Mutating a minibinder against a DUF4398 domain-containing protein

The target is a DUF4398 domain-containing protein from Alteromonadales: MKLSINKAINDGRVKSIRLIATIGCGLLLTVGCASNQRVSTESLLAAEQAIDNAERARVSQYAAAELMQAREILGLAKVALTKKDLINANRLAQQSQVTAQLAFAHAELIKAEQINTEIKQSIEQLKQEMQRNRDANL

The minibinder starts from this sequence: SRLRREIRKIRRILRKTKRELRAARRLLRRLMRSLPRLRPRRGASSRTVATLRALIDRVNALESEVQSMDDEIDALEEALAAAAAA

Predicted starting complex, target first:
Amino acid sequence: MKLSINKAINDGRVKSIRLIATIGCGLLLTVGCASNQRVSTESLLAAEQAIDNAERARVSQYAAAELMQAREILGLAKVALTKKDLINANRLAQQSQVTAQLAFAHAELIKAEQINTEIKQSIEQLKQEMQRNRDANL
Amino acid sequence: SRLRREIRKIRRILRKTKRELRAARRLLRRLMRSLPRLRPRRGASSRTVATLRALIDRVNALESEVQSMDDEIDALEEALAAAAAA
């Protein structure tokens, strides 16, 4: 009688504990997986858009190595997503986006530096012309 | 006339360069602010931060040069106006 009562109580409590733990674990996993998957998918899209924006702006003419690095990191993010490594997929996708945006900013700066050189030359030509006009001032 | 046209042309180019530099500065500053949030503190690359700092320093140097050229063009336009008034 003592063993039968203890067995019945243990079986009831163990089944109830396993059922509660299974439901709770499944609910936590479902919510956590869905949230992390959505965040990782959004981060991958943002990285792809940043790379596409850089390609459309012809950043590869000025910062090809940085843009190549952004594409490589995006590939690693996609592999991590395939392995369900959602934290690393998100981290790598965000790093790819930052790398692409850095390449874009670097290319814009190179273009501005080239224009600045041309402006300096134009100002010098203007100064020489105004000096000639002063020398010819009659 | 021709000198005034050249001055206007240079001012247009300076305005375009200023807009491009402001856009680059905004992007670089956004990237600098986002690095600690996007990666754990240990995961932030010192090389990326050094690159961002170097690019910001280049933007600052170029903005200083653009401002100097803007001031020089203002002085030339003033001189041209003074010569015409004499």

All structures and binding outcomes here are computed predictions, not laboratory measurements.

Is the binder's Glu65Asp variant predicted to be an improvement or a regression? Neither; it performs on par, and the starting design remains the parent sequence. Glu65, in the second helix, hydrogen-bonds to target Asn116 and forms a salt bridge with target Lys120. The shorter aspartate loses the hydrogen bond but keeps the charge pair, which may be the more important interaction.

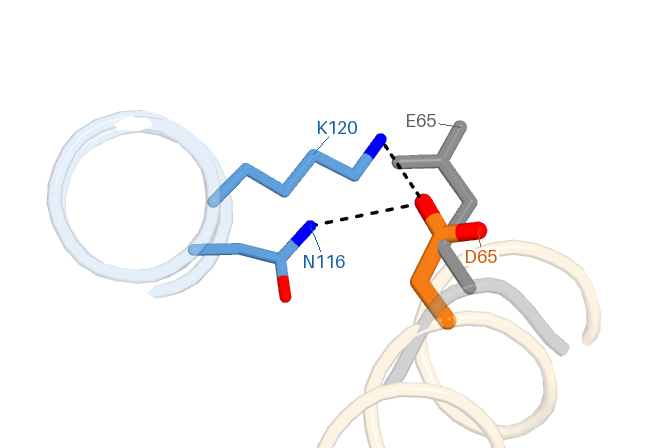
Glu65Asp is shown with the old side chain in gray, the new one in orange, and target Asn116 and Lys120 in blue. These views use one predicted model apiece and draw its polar contacts as dashes; only those that persist from model to model count as bonds in the text.

Is predicted binding enhanced by combining Ile7Leu and Ile10Thr in the first helix? No, it is essentially unaltered, and neither is kept. Leu7 fits more closely against target Leu126, while the smaller, polar Thr10 only grazes target Ser122 and Ile123, where isoleucine sat snugly. Binder Leu76 also loses contact with target Leu126, so gains and losses may cancel.

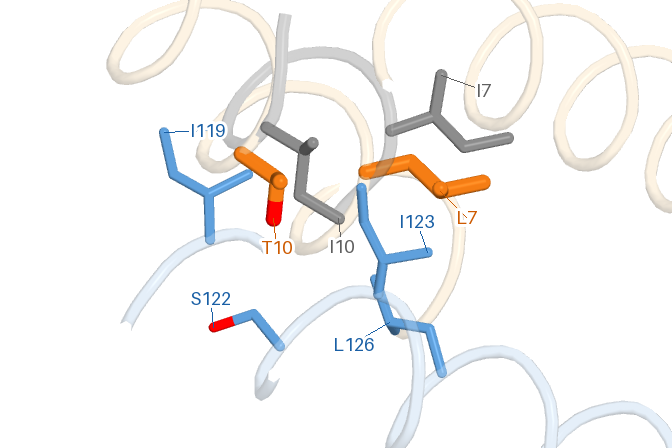
Ile7Leu and Ile10Thr appear with target Ile119, Ser122, Ile123 and Leu126.

How would you describe the expected impact of Glu72Ala on binding? Negative, most likely, so the parent sequence stands. Glu72, in the second helix, lies against target Ile123 and forms a salt bridge with target Lys127. Alanine cannot make that bridge, a plausible cause, although the variant has no reliably modelled complex to inspect.

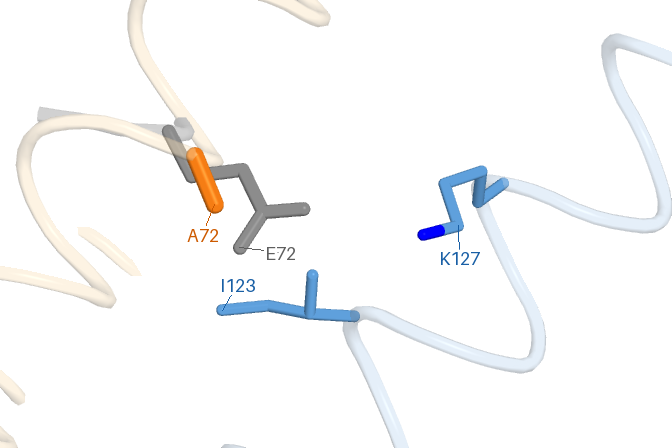
Glu72Ala appears with target Ile123 and Lys127.

True or false: Ile13Val with Glu72Trp is predicted to favor binding? False; the pair disfavors it in the model and is dropped. Valine shortens a first-helix side chain that meets target Ile119, and tryptophan removes the charge facing target Lys127. The binder cannot be placed with confidence, and the two effects cannot be separated.

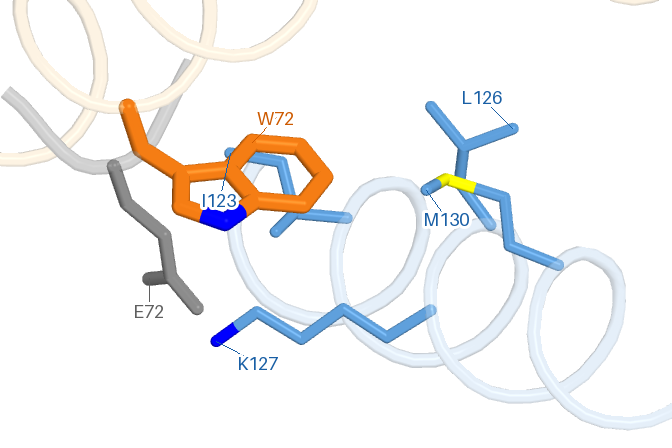
Glu72Trp appears with target Ile123, Leu126, Lys127 and Met130.

What would you predict for target engagement after Glu20Leu? Probably stronger engagement in the model, and this variant becomes the parent sequence. Glu20, in the first helix, holds a negative charge near target Glu108. Leucine removes that charge and settles against target Lys111 and Ala112, while binder Lys16 and Leu27 gain contacts with target Ile115 and Phe104, respectively. Both reduced repulsion and added nonpolar contact probably help.

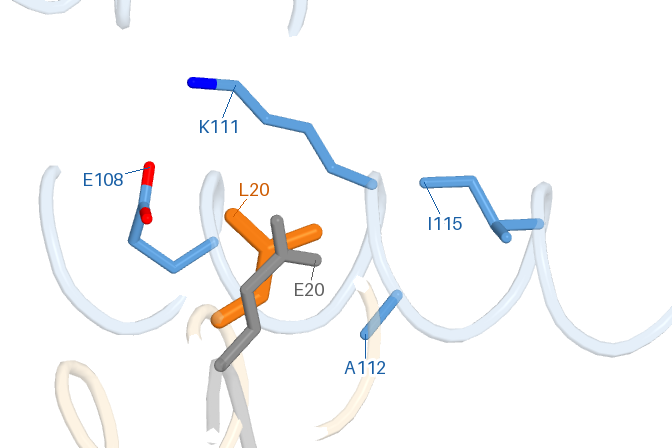
Glu20Leu appears with target Glu108, Lys111, Ala112 and Ile115.

In predicted binding, is Thr17Leu with Glu72Arg an improvement or a regression? A regression, so neither is retained. Leu17, in the first helix, keeps threonine's contact with target Ala112 and reaches target Asn116, but binder Leu21 loses its own contact with that alanine. Arg72 still meets target Ile123 but cannot pair with the positive target Lys127. The lost bridge is a likely contributor, though Leu17 may share the responsibility.

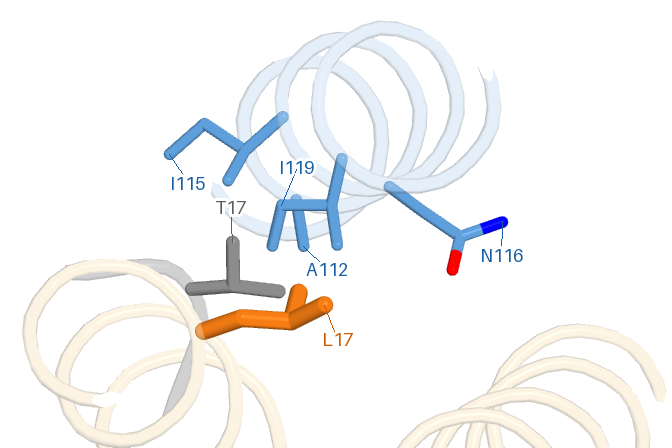
Thr17Leu appears with target Ala112, Ile115, Asn116 and Ile119.

Does Glu65Thr enhance modelled binding? No, it diminishes it, and Glu65 stays. Threonine only brushes target Asn116, losing both the hydrogen bond there and the salt bridge to target Lys120. Since aspartate also gives up the hydrogen bond and is tolerated, the negative charge seems to be what matters.

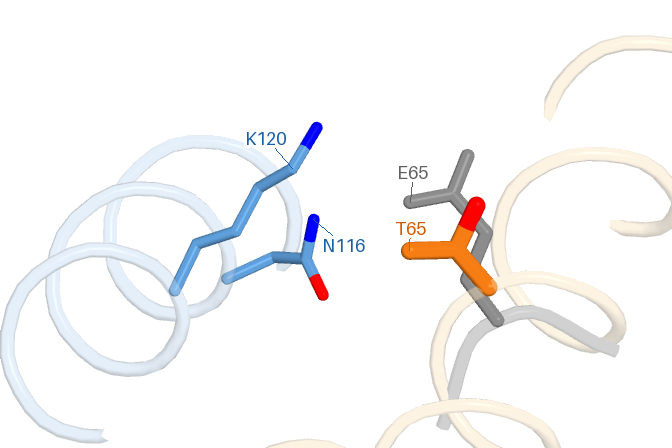
Glu65Thr appears with target Asn116 and Lys120.

What impact is Glu72Lys expected to have on binding? A negative one, most likely, and it is set aside. Lysine still rests against target Ile123, but the bridge to target Lys127 disappears, as does the contact between binder Ile10 and target Ile123. Together with Glu72Ala, this suggests that the position needs an acid and that a long side chain is not enough.

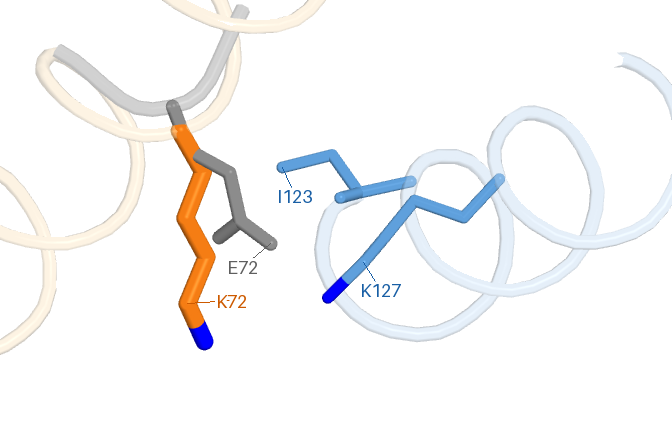
Glu72Lys appears with target Ile123 and Lys127.

True or false: relative to the parent sequence, Val66Ile favors predicted binding? False; it is about the same, and valine stays. Either residue at this second-helix position only skims target Asn116, so the extra carbon seems to find little to hold. Binder Leu21 loses contact with target Ala112 at no evident cost.

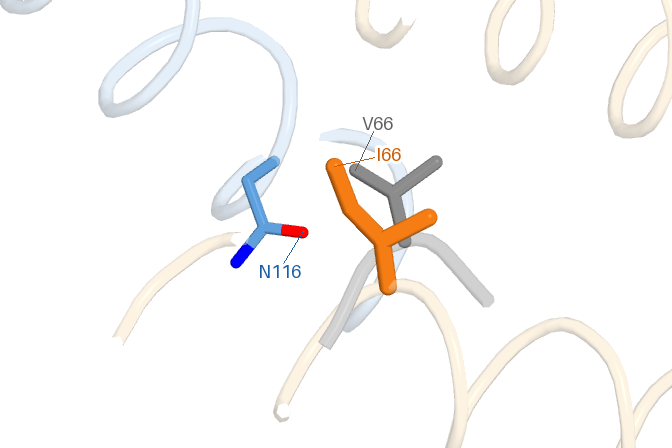
Val66Ile appears with target Asn116.

What consequence would you predict for Thr17Trp with Glu72Tyr? Engagement is predicted to be far weaker, and both are discarded. Tryptophan may crowd the spot where the small Thr17 meets target Ala112, while tyrosine removes the acid paired with target Lys127. No dependable bound arrangement emerges, so contacts cannot show which mutation costs more.

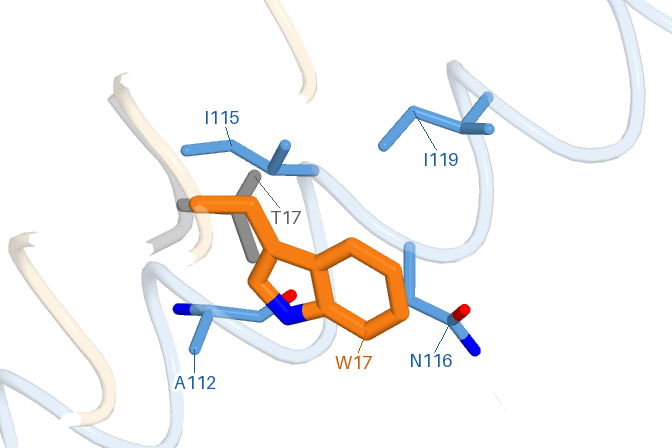
Thr17Trp appears with target Ala112, Ile115, Asn116 and Ile119.

Is Leu31Ala an improvement or a regression in computed binding? A large improvement, and it joins Glu20Leu in the parent sequence. Leu31, in the first helix, touches target Val98, Gln101 and Leu102. Alanine keeps only the last of these, while binder Ala24 gains contact with target Ala105. A smaller side chain may let the helix seat better, but the contacts alone do not explain so large a gain.

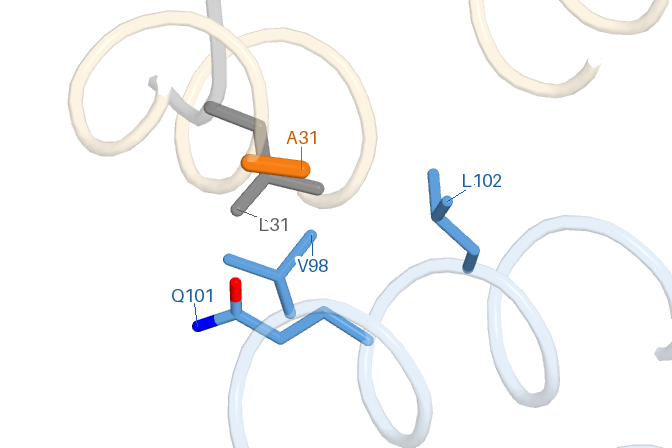
Leu31Ala appears with target Val98, Gln101 and Leu102.

Is predicted binding enhanced by Leu62Gln? No, it is essentially unchanged, and leucine remains. Leu62, in the second helix, lies against target Ala112, Glu113 and Asn116; glutamine keeps the glutamate contact and hydrogen-bonds to the asparagine. Binder Thr17 trades its packing against target Ala112 for hydrogen bonds to that residue's backbone and to target Asn116, and also meets target Ile115. However, binder Glu65 loses its hydrogen bond and binder Leu52 leaves target Leu102, so the exchange appears to be even.

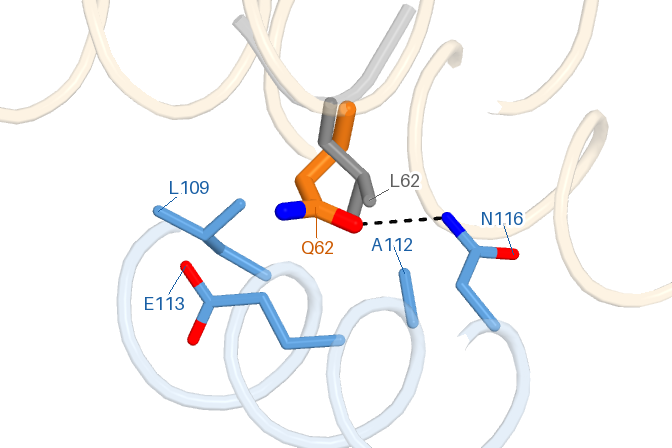
Leu62Gln appears with target Leu109, Ala112, Glu113 and Asn116.

How would you describe the effect of Lys16Tyr on modelled binding? Most likely negative, so lysine is retained. Both side chains reach from the first helix to target Ile115, and the contacts offer no explanation for the decline.

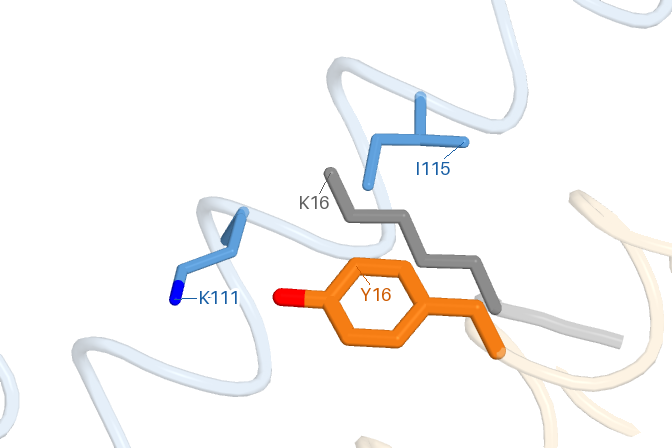
Lys16Tyr appears with target Lys111 and Ile115.

True or false: Glu6Asp is expected to favor binding? False; predicted binding is unaffected, and the parent sequence stands. Either acid at this first-helix position makes only glancing contact with target Leu126, suggesting a peripheral role. Binder Leu3 gains contact with target Met130 without apparent benefit.

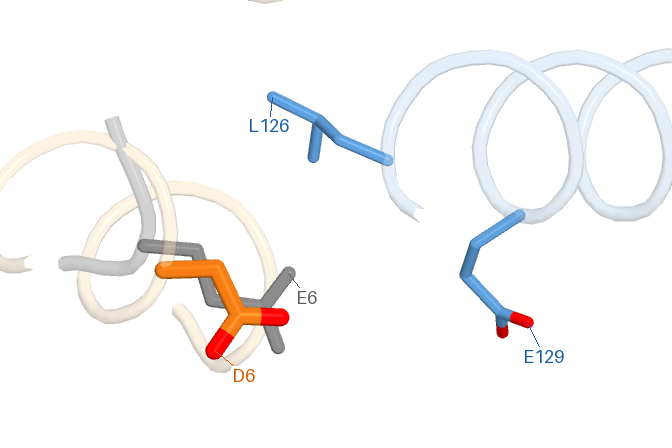
Glu6Asp appears with target Leu126 and Glu129.

What happens to predicted engagement when Leu55Val accompanies Glu72Ala? It probably weakens, and neither mutation is adopted. Val55, in the second helix, preserves leucine's contacts with target Leu102 and His106, whereas Ala72 loses the salt bridge and scarcely reaches target Ile123 and Lys127. Binder Ala31 also leaves target Leu102, while binder Met69 gains target Asn116. Glu72Ala is unfavorable alone in the starting design and could account for this result, though valine may contribute.

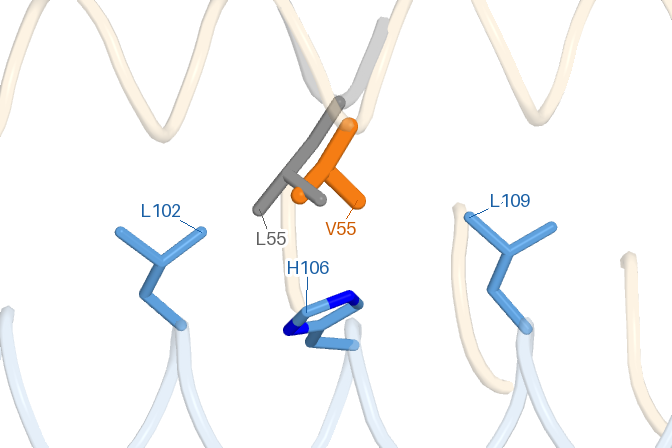
Leu55Val appears with target Leu102, His106 and Leu109.

Is Ala23Arg with Leu27His a predicted improvement or a regression? An improvement, and both first-helix mutations are carried forward. Ala23 hardly reaches target Glu108, but arginine lies along it and forms a salt bridge. Leu27 touches target Phe104 and Ala105; histidine keeps the former and adds contact and a hydrogen bond with target Gln101. Binder Leu3 also gains target Met130. Both new side chains appear to suit their polar neighbors, but neither can be credited alone.

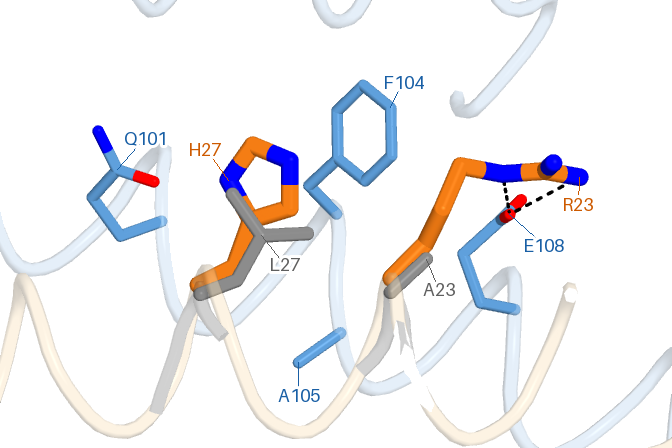
Ala23Arg and Leu27His appear with target Gln101, Phe104, Ala105 and Glu108.

The best design carries Glu20Leu, Ala23Arg, Leu27His and Leu31Ala, and is predicted to bind far better than the starting design: SRLRREIRKIRRILRKTKRLLRRARRHLRRAMRSLPRLRPRRGASSRTVATLRALIDRVNALESEVQSMDDEIDALEEALAAAAAA

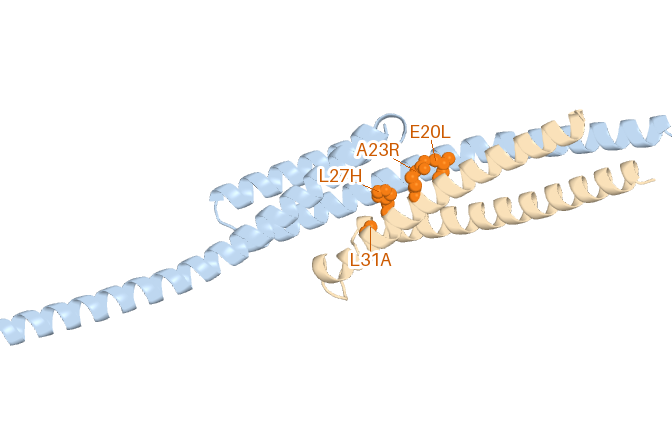
The whole final complex shows the target in pale blue, the binder in pale orange, and the side chains that differ from the start as orange spheres.

Against this target, the predictions favor two binder helices presenting a long, mostly nonpolar face. Binder Leu38, Leu52, Leu55, Val59 and Leu62 follow the target from Gln94 to Asn116, while binder Ile10, Ile13, Leu14, Met69 and Leu76 cover the target from Ile119 to Met130. The predictions also prefer a nonpolar leucine at binder position 20 and a small alanine at 31.

Along that face they favor complementary charges: acids at binder positions 65 and 72 for target Lys120 and Lys127, and, as a pair, binder Arg23 and His27 for target Glu108 and Gln101. Binder Arg58 also bridges to target Glu113, though no variant tests it. The predictions argue against glutamate at binder position 20, losing the acid at 65 or 72, and tyrosine at 16. Bulky residues at 17 are suspect too, but they appear only alongside the loss of Glu72.